The site on this EthD domain-containing protein from Alphaproteobacteria posed a mixed chemical problem. An antibody Fv had to cover nonpolar side chains on both strand and helix while accommodating the charged residues around them.

Target: MFKAIILLKRRDDLPEAQFRDWWLSGHAPLVRQLPGLRKAVFNLLHEAPYDGVSELWFDSQADFEAAYATEAGKAVAADTLAHVSARIRMLAEEHVIVGA

Starting Fv: VH: EVKLHQSGAELVNPGASVKISCKAPGYDIRLANIEWVKQRPGHGLEWIGEIAPFNGQTNYNEKFKDKATFTADTSSNTAYMQLSSLTSDDSAVYYCAKTFPDYWGQGTTVTVSS VL: DIELTQSPSSMYASLGERVTITCKASQDVYSLLNWFQQKPGKSPKTLIYHADKLIDGVPSRFSGSGSGQDYSLIISSLEFEDMGIYYCLQFMDFPVTFGGGTKLELK

In silico complex, binder last:
Amino acid sequence: MFKAIILLKRRDDLPEAQFRDWWLSGHAPLVRQLPGLRKAVFNLLHEAPYDGVSELWFDSQADFEAAYATEAGKAVAADTLAHVSARIRMLAEEHVIVGA
Amino acid sequence: EVKLHQSGAELVNPGASVKISCKAPGYDIRLANIEWVKQRPGHGLEWIGEIAPFNGQTNYNEKFKDKATFTADTSSNTAYMQLSSLTSDDSAVYYCAKTFPDYWGQGTTVTVSS
Amino acid sequence: DIELTQSPSSMYASLGERVTITCKASQDVYSLLNWFQQKPGKSPKTLIYHADKLIDGVPSRFSGSGSGQDYSLIISSLEFEDMGIYYCLQFMDFPVTFGGGTKLELK
């Protein structure tokens, strides 16, 4: 299973409450449209310089890249870029230490 | 009042390298990407690439990936672009800009002597 | 690469005129399009971000419109200080690309 971690900093002109409302209510529905997405978790950060971290799971890195090349993926990327001053995509190798 | 301050003009010999600085005194540079742009008369504006100073992640325009190298020093709140193997085609004004260019540096003129 | 075609490449206008400058993208840029002004010997100054949002401190006579592939910068009543070159840029897809510019001169 492949995992992307996406670190987000809201634009200077976007209040924290408006970023939260956009991210969870406006943006999350677009993310649900990504083909091949297995799981997604949005983490609101508190008392941190950055505002949010999303975790996206796909079967492979190729599937992640293919998803973002689709029209649904372009819409997700554009919506993100419209609301942030930084978007940092990090590829992750997940190692579960304690299971459910 | 947030501004980017670039290093001064450079007159350099062909084959040399130059390093342009971009200081951001008004905000923590880890909180935004820094864009680099080239401007020449008759060639318009060209995006060279960007750096995320938070973790040093870079994204280069393919045209410039063998010409430019981006770094950032978060302790001095400064981003850098090094241009290598200079030719007359590299003579231009170079700008840094804060992510999705909200505002631009004043520009650094590089002149490669013939 | 996404190509941006600006029209016109240059124009003359009188003080008080309404000026419209267009930018056509080769594909949908999802309103991730900025407009900036550059005066001779000066650094660029962003006017409009995300197609239609005015940067703080920019006069309200400037506005932007458009979506998809077709965008416009509008100056509702031209002032002397508005002379210069206007550019669009897109950041929907990499590389970031620029329009060829529109030079605005006083008639």
């Amino acid at each position: 299973m492949f995992k992307a971690i996406i670190l987000l900093k809201r634009r200077d002109d976007l209040p924290e409450a408006q970023f939260r409302d956009w991210w969870l209510s406006g943006h999350a529905p677009l993310v649900r449209q990504l083909p091949g997405l297995r799981k997604a978790v949005f983490n609101l950060l508190h008392e941190a310089p950055y505002d949010g971290v999303s975790e996206l799971w796909f079967d492979s890195q190729a599937d992640f890249e293919a998803a973002y090349a689709t029209e649904a993926g372009k819409a997700v990327a554009a919506d993100t870029l419209a609301h942030v001053s930084a978007r940092i995509r990090m590829l992750a190798e997940e190692h579960v230490i304690v299971g459910a | 009042e947030v501004k980017l301050h670039q290093s001064g003009a450079e007159l350099v010999n062909p084959g040399a390298s130059v390093k342009i600085s971009c200081k951001a005194p008004g905000y923590d540079i880890r909180l935004a990407n820094i864009e680099w742009v080239k401007q020449r008369p008759g060639h318009g504006l060209e995006w060279i690439g960007e750096i995320a100073p938070f973790n040093g992640q870079t994204n280069y325009n393919e045209k410039f990936k063998d010409k430019a190298t981006f770094t950032a020093d978060t302790s001095s709140n400064t981003a850098y672009m090094q241009l290598s193997s200079l030719t007359s085609d590299d003579s231009a004004v170079y700008y840094c800009a804060k992510t999705f260019p909200d505002y631009w540096g004043q520009g650094t003129t590089v002149t490669v002597s013939s | 690469d996404i190509e941006l075609t600006q029209s016109p490449s240059s124009m003359y206008a009188s003080l008080g005129e309404r000026v419209t400058i267009t930018c056509k993208a080769s594909q949908d840029v999802y309103s991730l399009l900025n407009w900036f002004q550059q005066k001779p010997g000066k650094s660029p100054k962003t006017l409009i971000y995300h197609a239609d949002k005015l940067i703080d401190g920019v006069p309200s006579r400037f506005s932007g419109s458009g979506s998809g592939q077709d965008y416009s910068l509008i100056i509702s009543s031209l002032e002397f200080e508005d002379m210069g070159i206007y550019y669009c840029l897109q950041f929907m897809d990499f590389p970031v690309t620029f329009g060829g510019g529109t030079k605005l001169e006083l008639k």

All structures and binding outcomes here were computed, not measured. Numbering runs sequentially along each chain, and antibody residues are marked heavy or light. Each candidate was made from, and compared with, the best design so far, called the incumbent.

## Candidate 1

The first swaps were heavy Asn33Ile/light Asp52Asn. The asparagine, in CDR-H1, only grazed target Ser85 and Ala86, and the CDR-L2 aspartate had no lasting contact. Predicted binding strength grew greatly, and this became the incumbent.

Heavy Ile33 rested against target Ala86, while light Asn52 stayed unengaged and heavy Leu31 lost its backbone hydrogen bond to target Ser85. Better nonpolar packing was the likely benefit, although neither swap was tested alone.

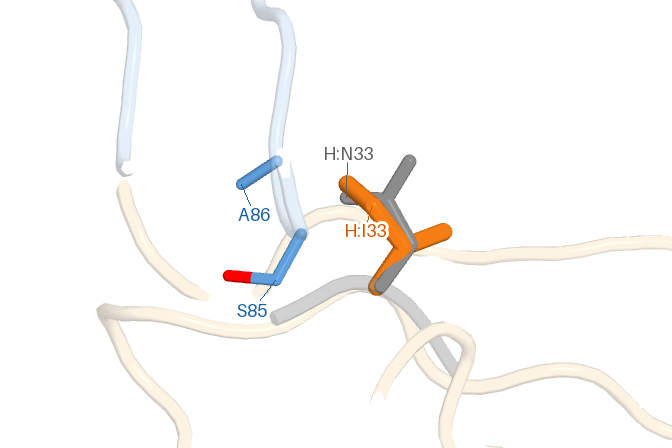
Heavy Asn33Ile, with the old side chain gray, the new one orange, and target Ser85 and Ala86 blue. Only one of the repeated predictions is pictured each time, with dashes for its possible hydrogen bonds; the text counts only contacts that most of the models share.

## Candidate 2

Heavy Ile33Thr/light Leu32Arg changed that isoleucine and a CDR-L1 leucine covering target Ala78, Leu81 and Ala82. The antibody's modelled hold loosened sharply.

No reliable pose emerged. A charged arginine probably suited the nonpolar helix face poorly, and threonine may have weakened the packing on target Ala86.

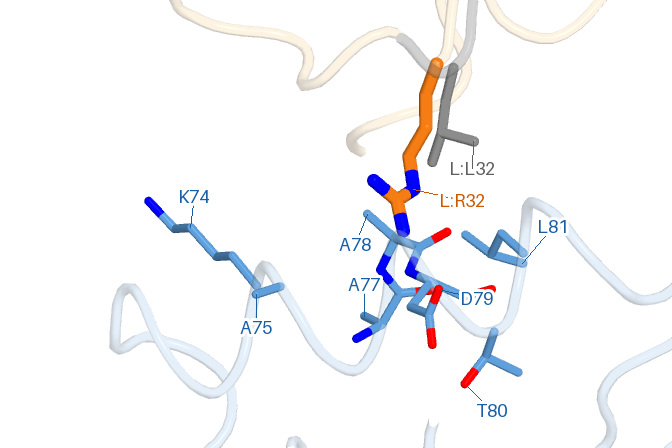
Light Leu32Arg overlaid on the earlier pose, near target Ala78 and Leu81.

## Candidate 3

Heavy Ile33Tyr/light Tyr49Glu replaced the isoleucine on target Ala86 and a framework tyrosine hydrogen-bonded to target Asp13. The Fv ended up a far weaker predicted binder.

Its placement was uncertain. Glutamate could have repelled target Asp13, and the new tyrosine may have been too bulky.

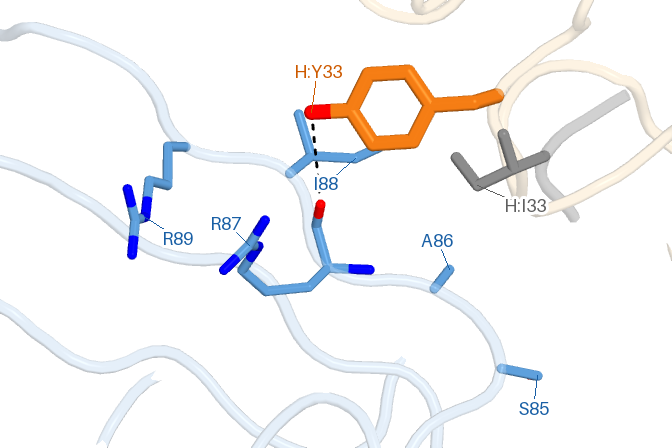
Heavy Ile33Tyr beside target Ser85 through Arg89.

## Candidate 4

Heavy Ile33Val/light Leu32Arg again altered the residues on target Ala86 and the helix face. Computed binding was much weaker than the incumbent's.

There was no dependable pose. Valine kept the heavy position nonpolar, so suspicion fell on the arginine shared with candidate 2, though both candidates also lost the isoleucine.

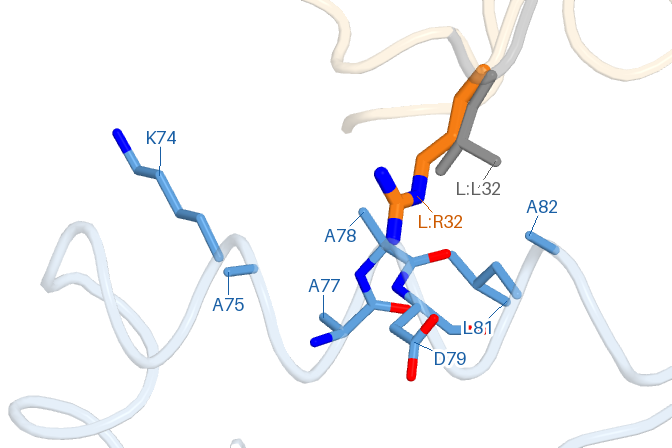
Light Leu32Arg overlaid on the earlier pose, facing target Ala78, Leu81 and Ala82.

## Candidate 5

Heavy Thr99Tyr/light Tyr49Glu changed a CDR-H3 threonine that brushed target Ser85 and the tyrosine bonded to target Asp13. Predicted binding strength shrank greatly.

Contacts could not be assigned with confidence. Placing acid beside acid was again a plausible cause, as was crowding by the added ring.

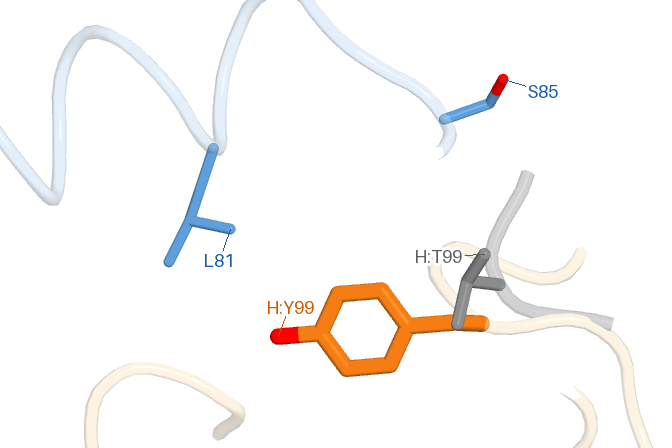
Heavy Thr99Tyr overlaid on the earlier pose, near target Leu81 and Ser85.

## Candidate 6

Heavy Phe100Tyr/light Tyr30Phe added one hydroxyl and removed another. The CDR-H3 phenylalanine lay against target Arg11, while the CDR-L1 tyrosine hydrogen-bonded to target Glu71 and covered Lys74 and Ala78. The modelled hold loosened severely.

No trustworthy pose resulted. Light Phe30 could not supply that hydrogen bond, a likely cost, but the heavy swap may also have hurt.

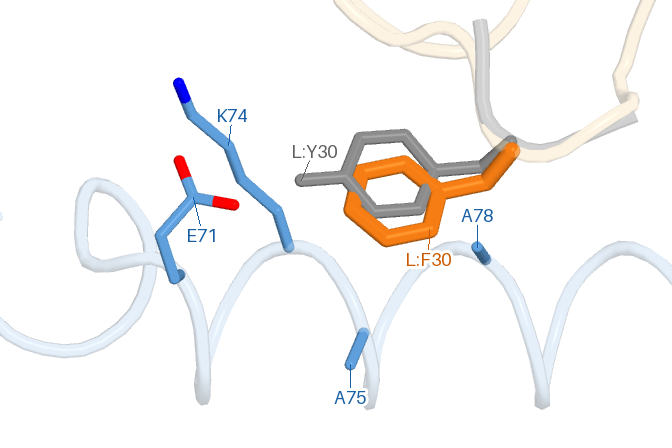
Light Tyr30Phe with target Glu71, Lys74, Ala75 and Ala78.

## Candidate 7

Heavy Arg30Thr/Phe100Asn replaced a CDR-H1 arginine, whose backbone hydrogen-bonded to target Tyr50, and the ring on target Arg11. The Fv ended up a stronger predicted binder, and both swaps were kept.

Heavy Thr30 preserved the backbone bond, and heavy Asn100 only skimmed target Arg11, Leu81 and Val84. Heavy Tyr27 gained a hydrogen bond to target Asp12, and heavy Leu31 regained its bond to target Ser85. Smaller side chains may have let the loops settle better.

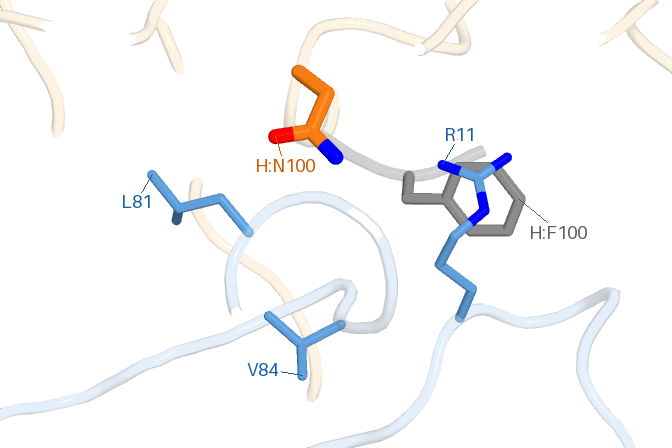
Heavy Phe100Asn near target Arg11, Leu81 and Val84, with the old Fv overlaid on the new pose.

## Candidate 8

Heavy Ala32Ser/Phe54Arg changed an alanine in faint contact with target Tyr50, Ser85 and Ala86, and a CDR-H2 ring seated on target Leu7, Tyr50 and Ile88. Computed binding fell far below the incumbent's.

The pose was unresolved. Putting a charge on that hydrophobic patch was the likelier problem, although serine could not be cleared.

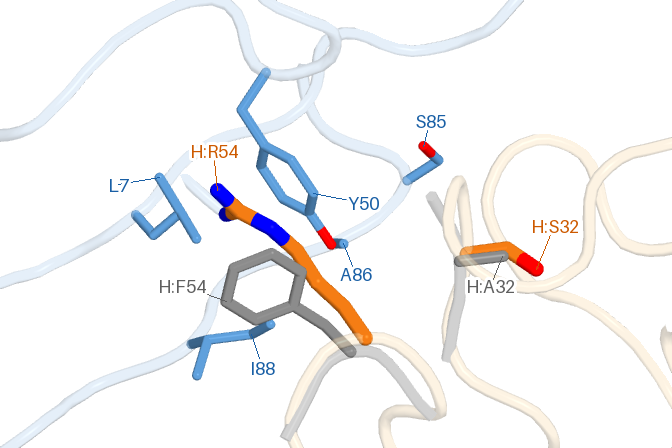
Heavy Ala32Ser/Phe54Arg overlaid on the earlier pose, near target Leu7, Tyr50 and Ile88.

## Candidate 9

Heavy Ala52Val/Phe54Asp replaced the same ring and a CDR-H2 alanine touching target Ile88. Predicted binding strength dropped steeply.

Again no pose was convincing. Aspartate is costly to strip of water and probably mismatched the patch, while valine may have lacked room.

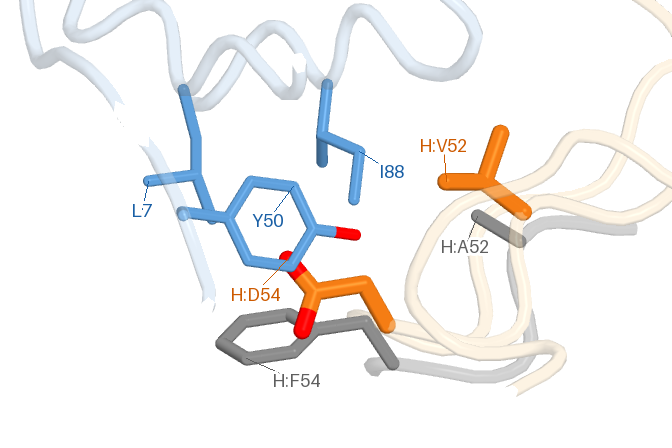
Heavy Ala52Val/Phe54Asp overlaid on the earlier pose, with target Leu7, Tyr50 and Ile88.

## Candidate 10

Heavy Asn55Thr/light Leu32Asp changed a CDR-H2 asparagine at the fringe of target Ile88 and Met90, and the leucine on the helix. The modelled hold loosened.

Heavy Thr55 packed against target Ile88, but light Asp32 reached only target Ala78. Light Tyr30 lost its bond to target Glu71, and both it and light Met92 left target Ala78. The charge apparently unsettled the wider helix contact.

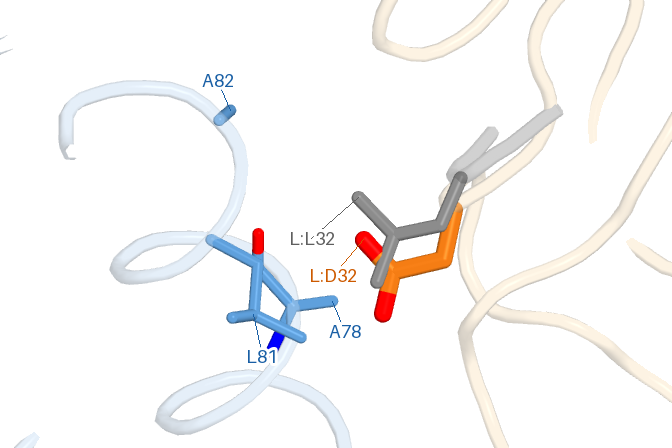
Light Leu32Asp with target Ala78, Leu81 and Ala82.

## Candidate 11

Heavy Ala32Ile/Asn55Val replaced two residues with only glancing contacts, the first with target Tyr50, Ser85 and Ala86, the second with Ile88 and Met90. The Fv came out a much weaker predicted binder.

No reliable contacts were available to explain this. Branched side chains may have distorted the loops.

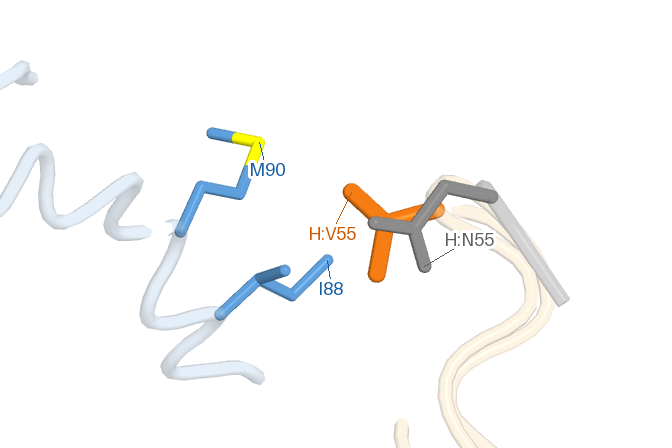
Heavy Asn55Val overlaid on the earlier pose, beside target Ile88 and Met90.

## Candidate 12

Heavy Phe54Leu/Asp102Glu changed the ring on the hydrophobic patch and a CDR-H3 aspartate salt-bridged to target Arg11. Computed binding was stronger than the incumbent's, and this candidate took its place.

Heavy Leu54 kept target Tyr50 and Ile88 but not Leu7, and heavy Glu102 made no stable contact. Heavy Asn100 and Pro101 gained packing on target Arg11 and Asp12, respectively. Heavy Thr99 left target Ser85, and light Lys53 approached the like-charged target Arg11. Leucine apparently sufficed for the patch, but these mixed changes did not explain the gain.

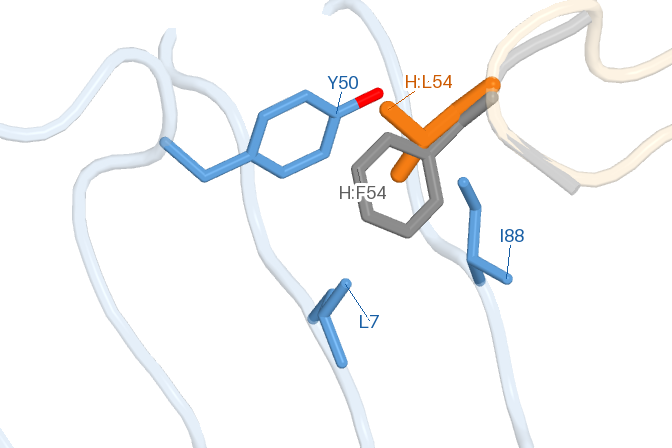
Heavy Phe54Leu with target Leu7, Tyr50 and Ile88.

## Candidate 13

Heavy Leu31Pro/Ile33Tyr replaced a leucine lying on target Lys9, Pro49 and Tyr50, and the isoleucine on target Ala86. Both made backbone hydrogen bonds to target Ser85. Predicted binding strength shrank greatly.

Proline kept the packing, and tyrosine spread over target Ala86, Arg87 and Ile88, bonding to the Arg87 backbone. However, both bonds to target Ser85 vanished, as did those from heavy Tyr27 and Thr30. Proline's rigidity, tyrosine's bulk or both probably displaced CDR-H1.

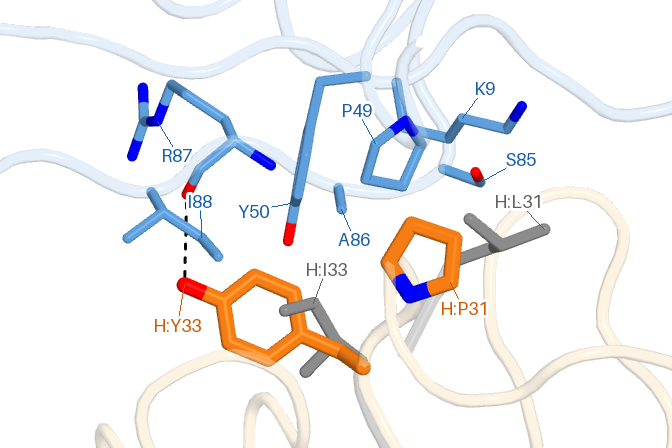
Heavy Leu31Pro/Ile33Tyr with target Lys9, Pro49, Tyr50 and Ser85 through Ile88.

## Candidate 14

Heavy Pro101Leu/light Phe94Gln changed a CDR-H3 proline resting on target Asp12 and Asp13, and a CDR-L3 phenylalanine without persistent contact. The modelled hold tightened, giving a new incumbent.

Neither new residue steadily touched the target. Heavy Glu102 formed a salt bridge with target Arg11, and heavy Thr99 returned to target Ser85. Meanwhile, heavy Tyr27 lost target Asp12 and heavy Leu31 lost its backbone bond. The benefit seemed indirect, perhaps from a less constrained CDR-H3.

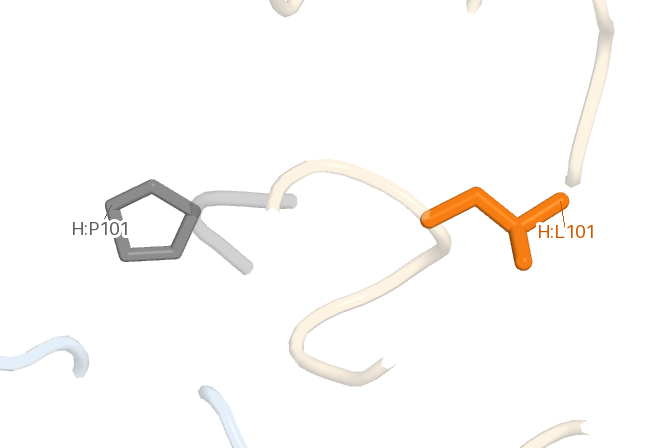
Heavy Pro101Leu, with the old Fv overlaid on the new pose and no target residue near enough to draw.

## Candidate 15

Light Tyr30Glu/Met92Glu replaced two residues covering target Lys74 and Ala78, the tyrosine also bonding to target Glu71. The Fv ended up a far weaker predicted binder.

Light Glu30 retained only target Ala78, and light Glu92 scarcely reached target Lys74 and Leu81. Neither formed a salt bridge with the lysine, so packing and a hydrogen bond were apparently lost without compensation.

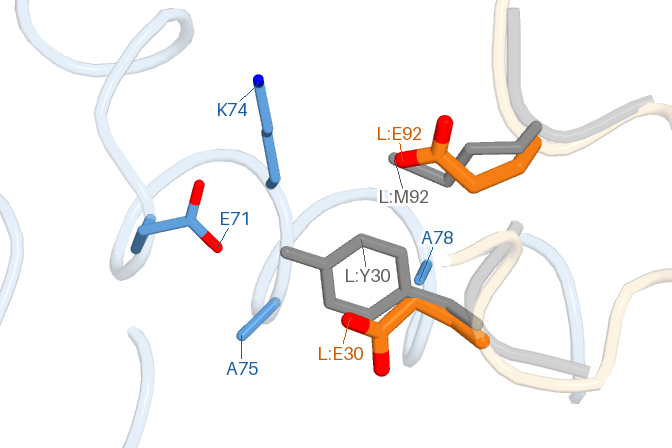
Light Tyr30Glu/Met92Glu with target Glu71, Lys74, Ala75 and Ala78.

## What the predictions favored

Candidate 14 was the best overall, with far stronger predicted binding than the start and a confidently modelled interface. It carried heavy Arg30Thr/Asn33Ile/Phe54Leu/Phe100Asn/Pro101Leu/Asp102Glu and light Asp52Asn/Phe94Gln.

Final Fv: VH: EVKLHQSGAELVNPGASVKISCKAPGYDITLAIIEWVKQRPGHGLEWIGEIAPLNGQTNYNEKFKDKATFTADTSSNTAYMQLSSLTSDDSAVYYCAKTNLEYWGQGTTVTVSS VL: DIELTQSPSSMYASLGERVTITCKASQDVYSLLNWFQQKPGKSPKTLIYHANKLIDGVPSRFSGSGSGQDYSLIISSLEFEDMGIYYCLQFMDQPVTFGGGTKLELK

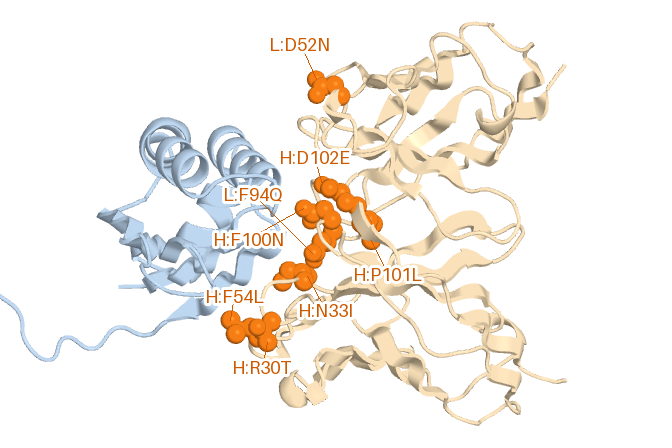
The final complex, with the target pale blue, the Fv pale orange and side chains changed from the start as orange spheres.

Around the strands, the predictions favored moderately sized nonpolar side chains: heavy Ile33 on target Ala86, heavy Leu54 on target Tyr50 and Ile88, and heavy Leu31 on target Lys9, Pro49 and Tyr50. On the target helix, they favored uncharged packing around Ala78 by light Leu32, Met92 and Tyr30. The polar links retained included light Tyr30 to target Glu71, light Tyr49 to target Asp13, heavy Gln57 to the target Arg89 backbone, and heavy Glu102 to target Arg11.

Because swaps came in pairs, single-position lessons remained inferences. The predictions argued against charge at heavy 54 or light 32, acids at light 30, 49 or 92, tyrosine at heavy 33, and enlarging heavy Ala32 or Ala52.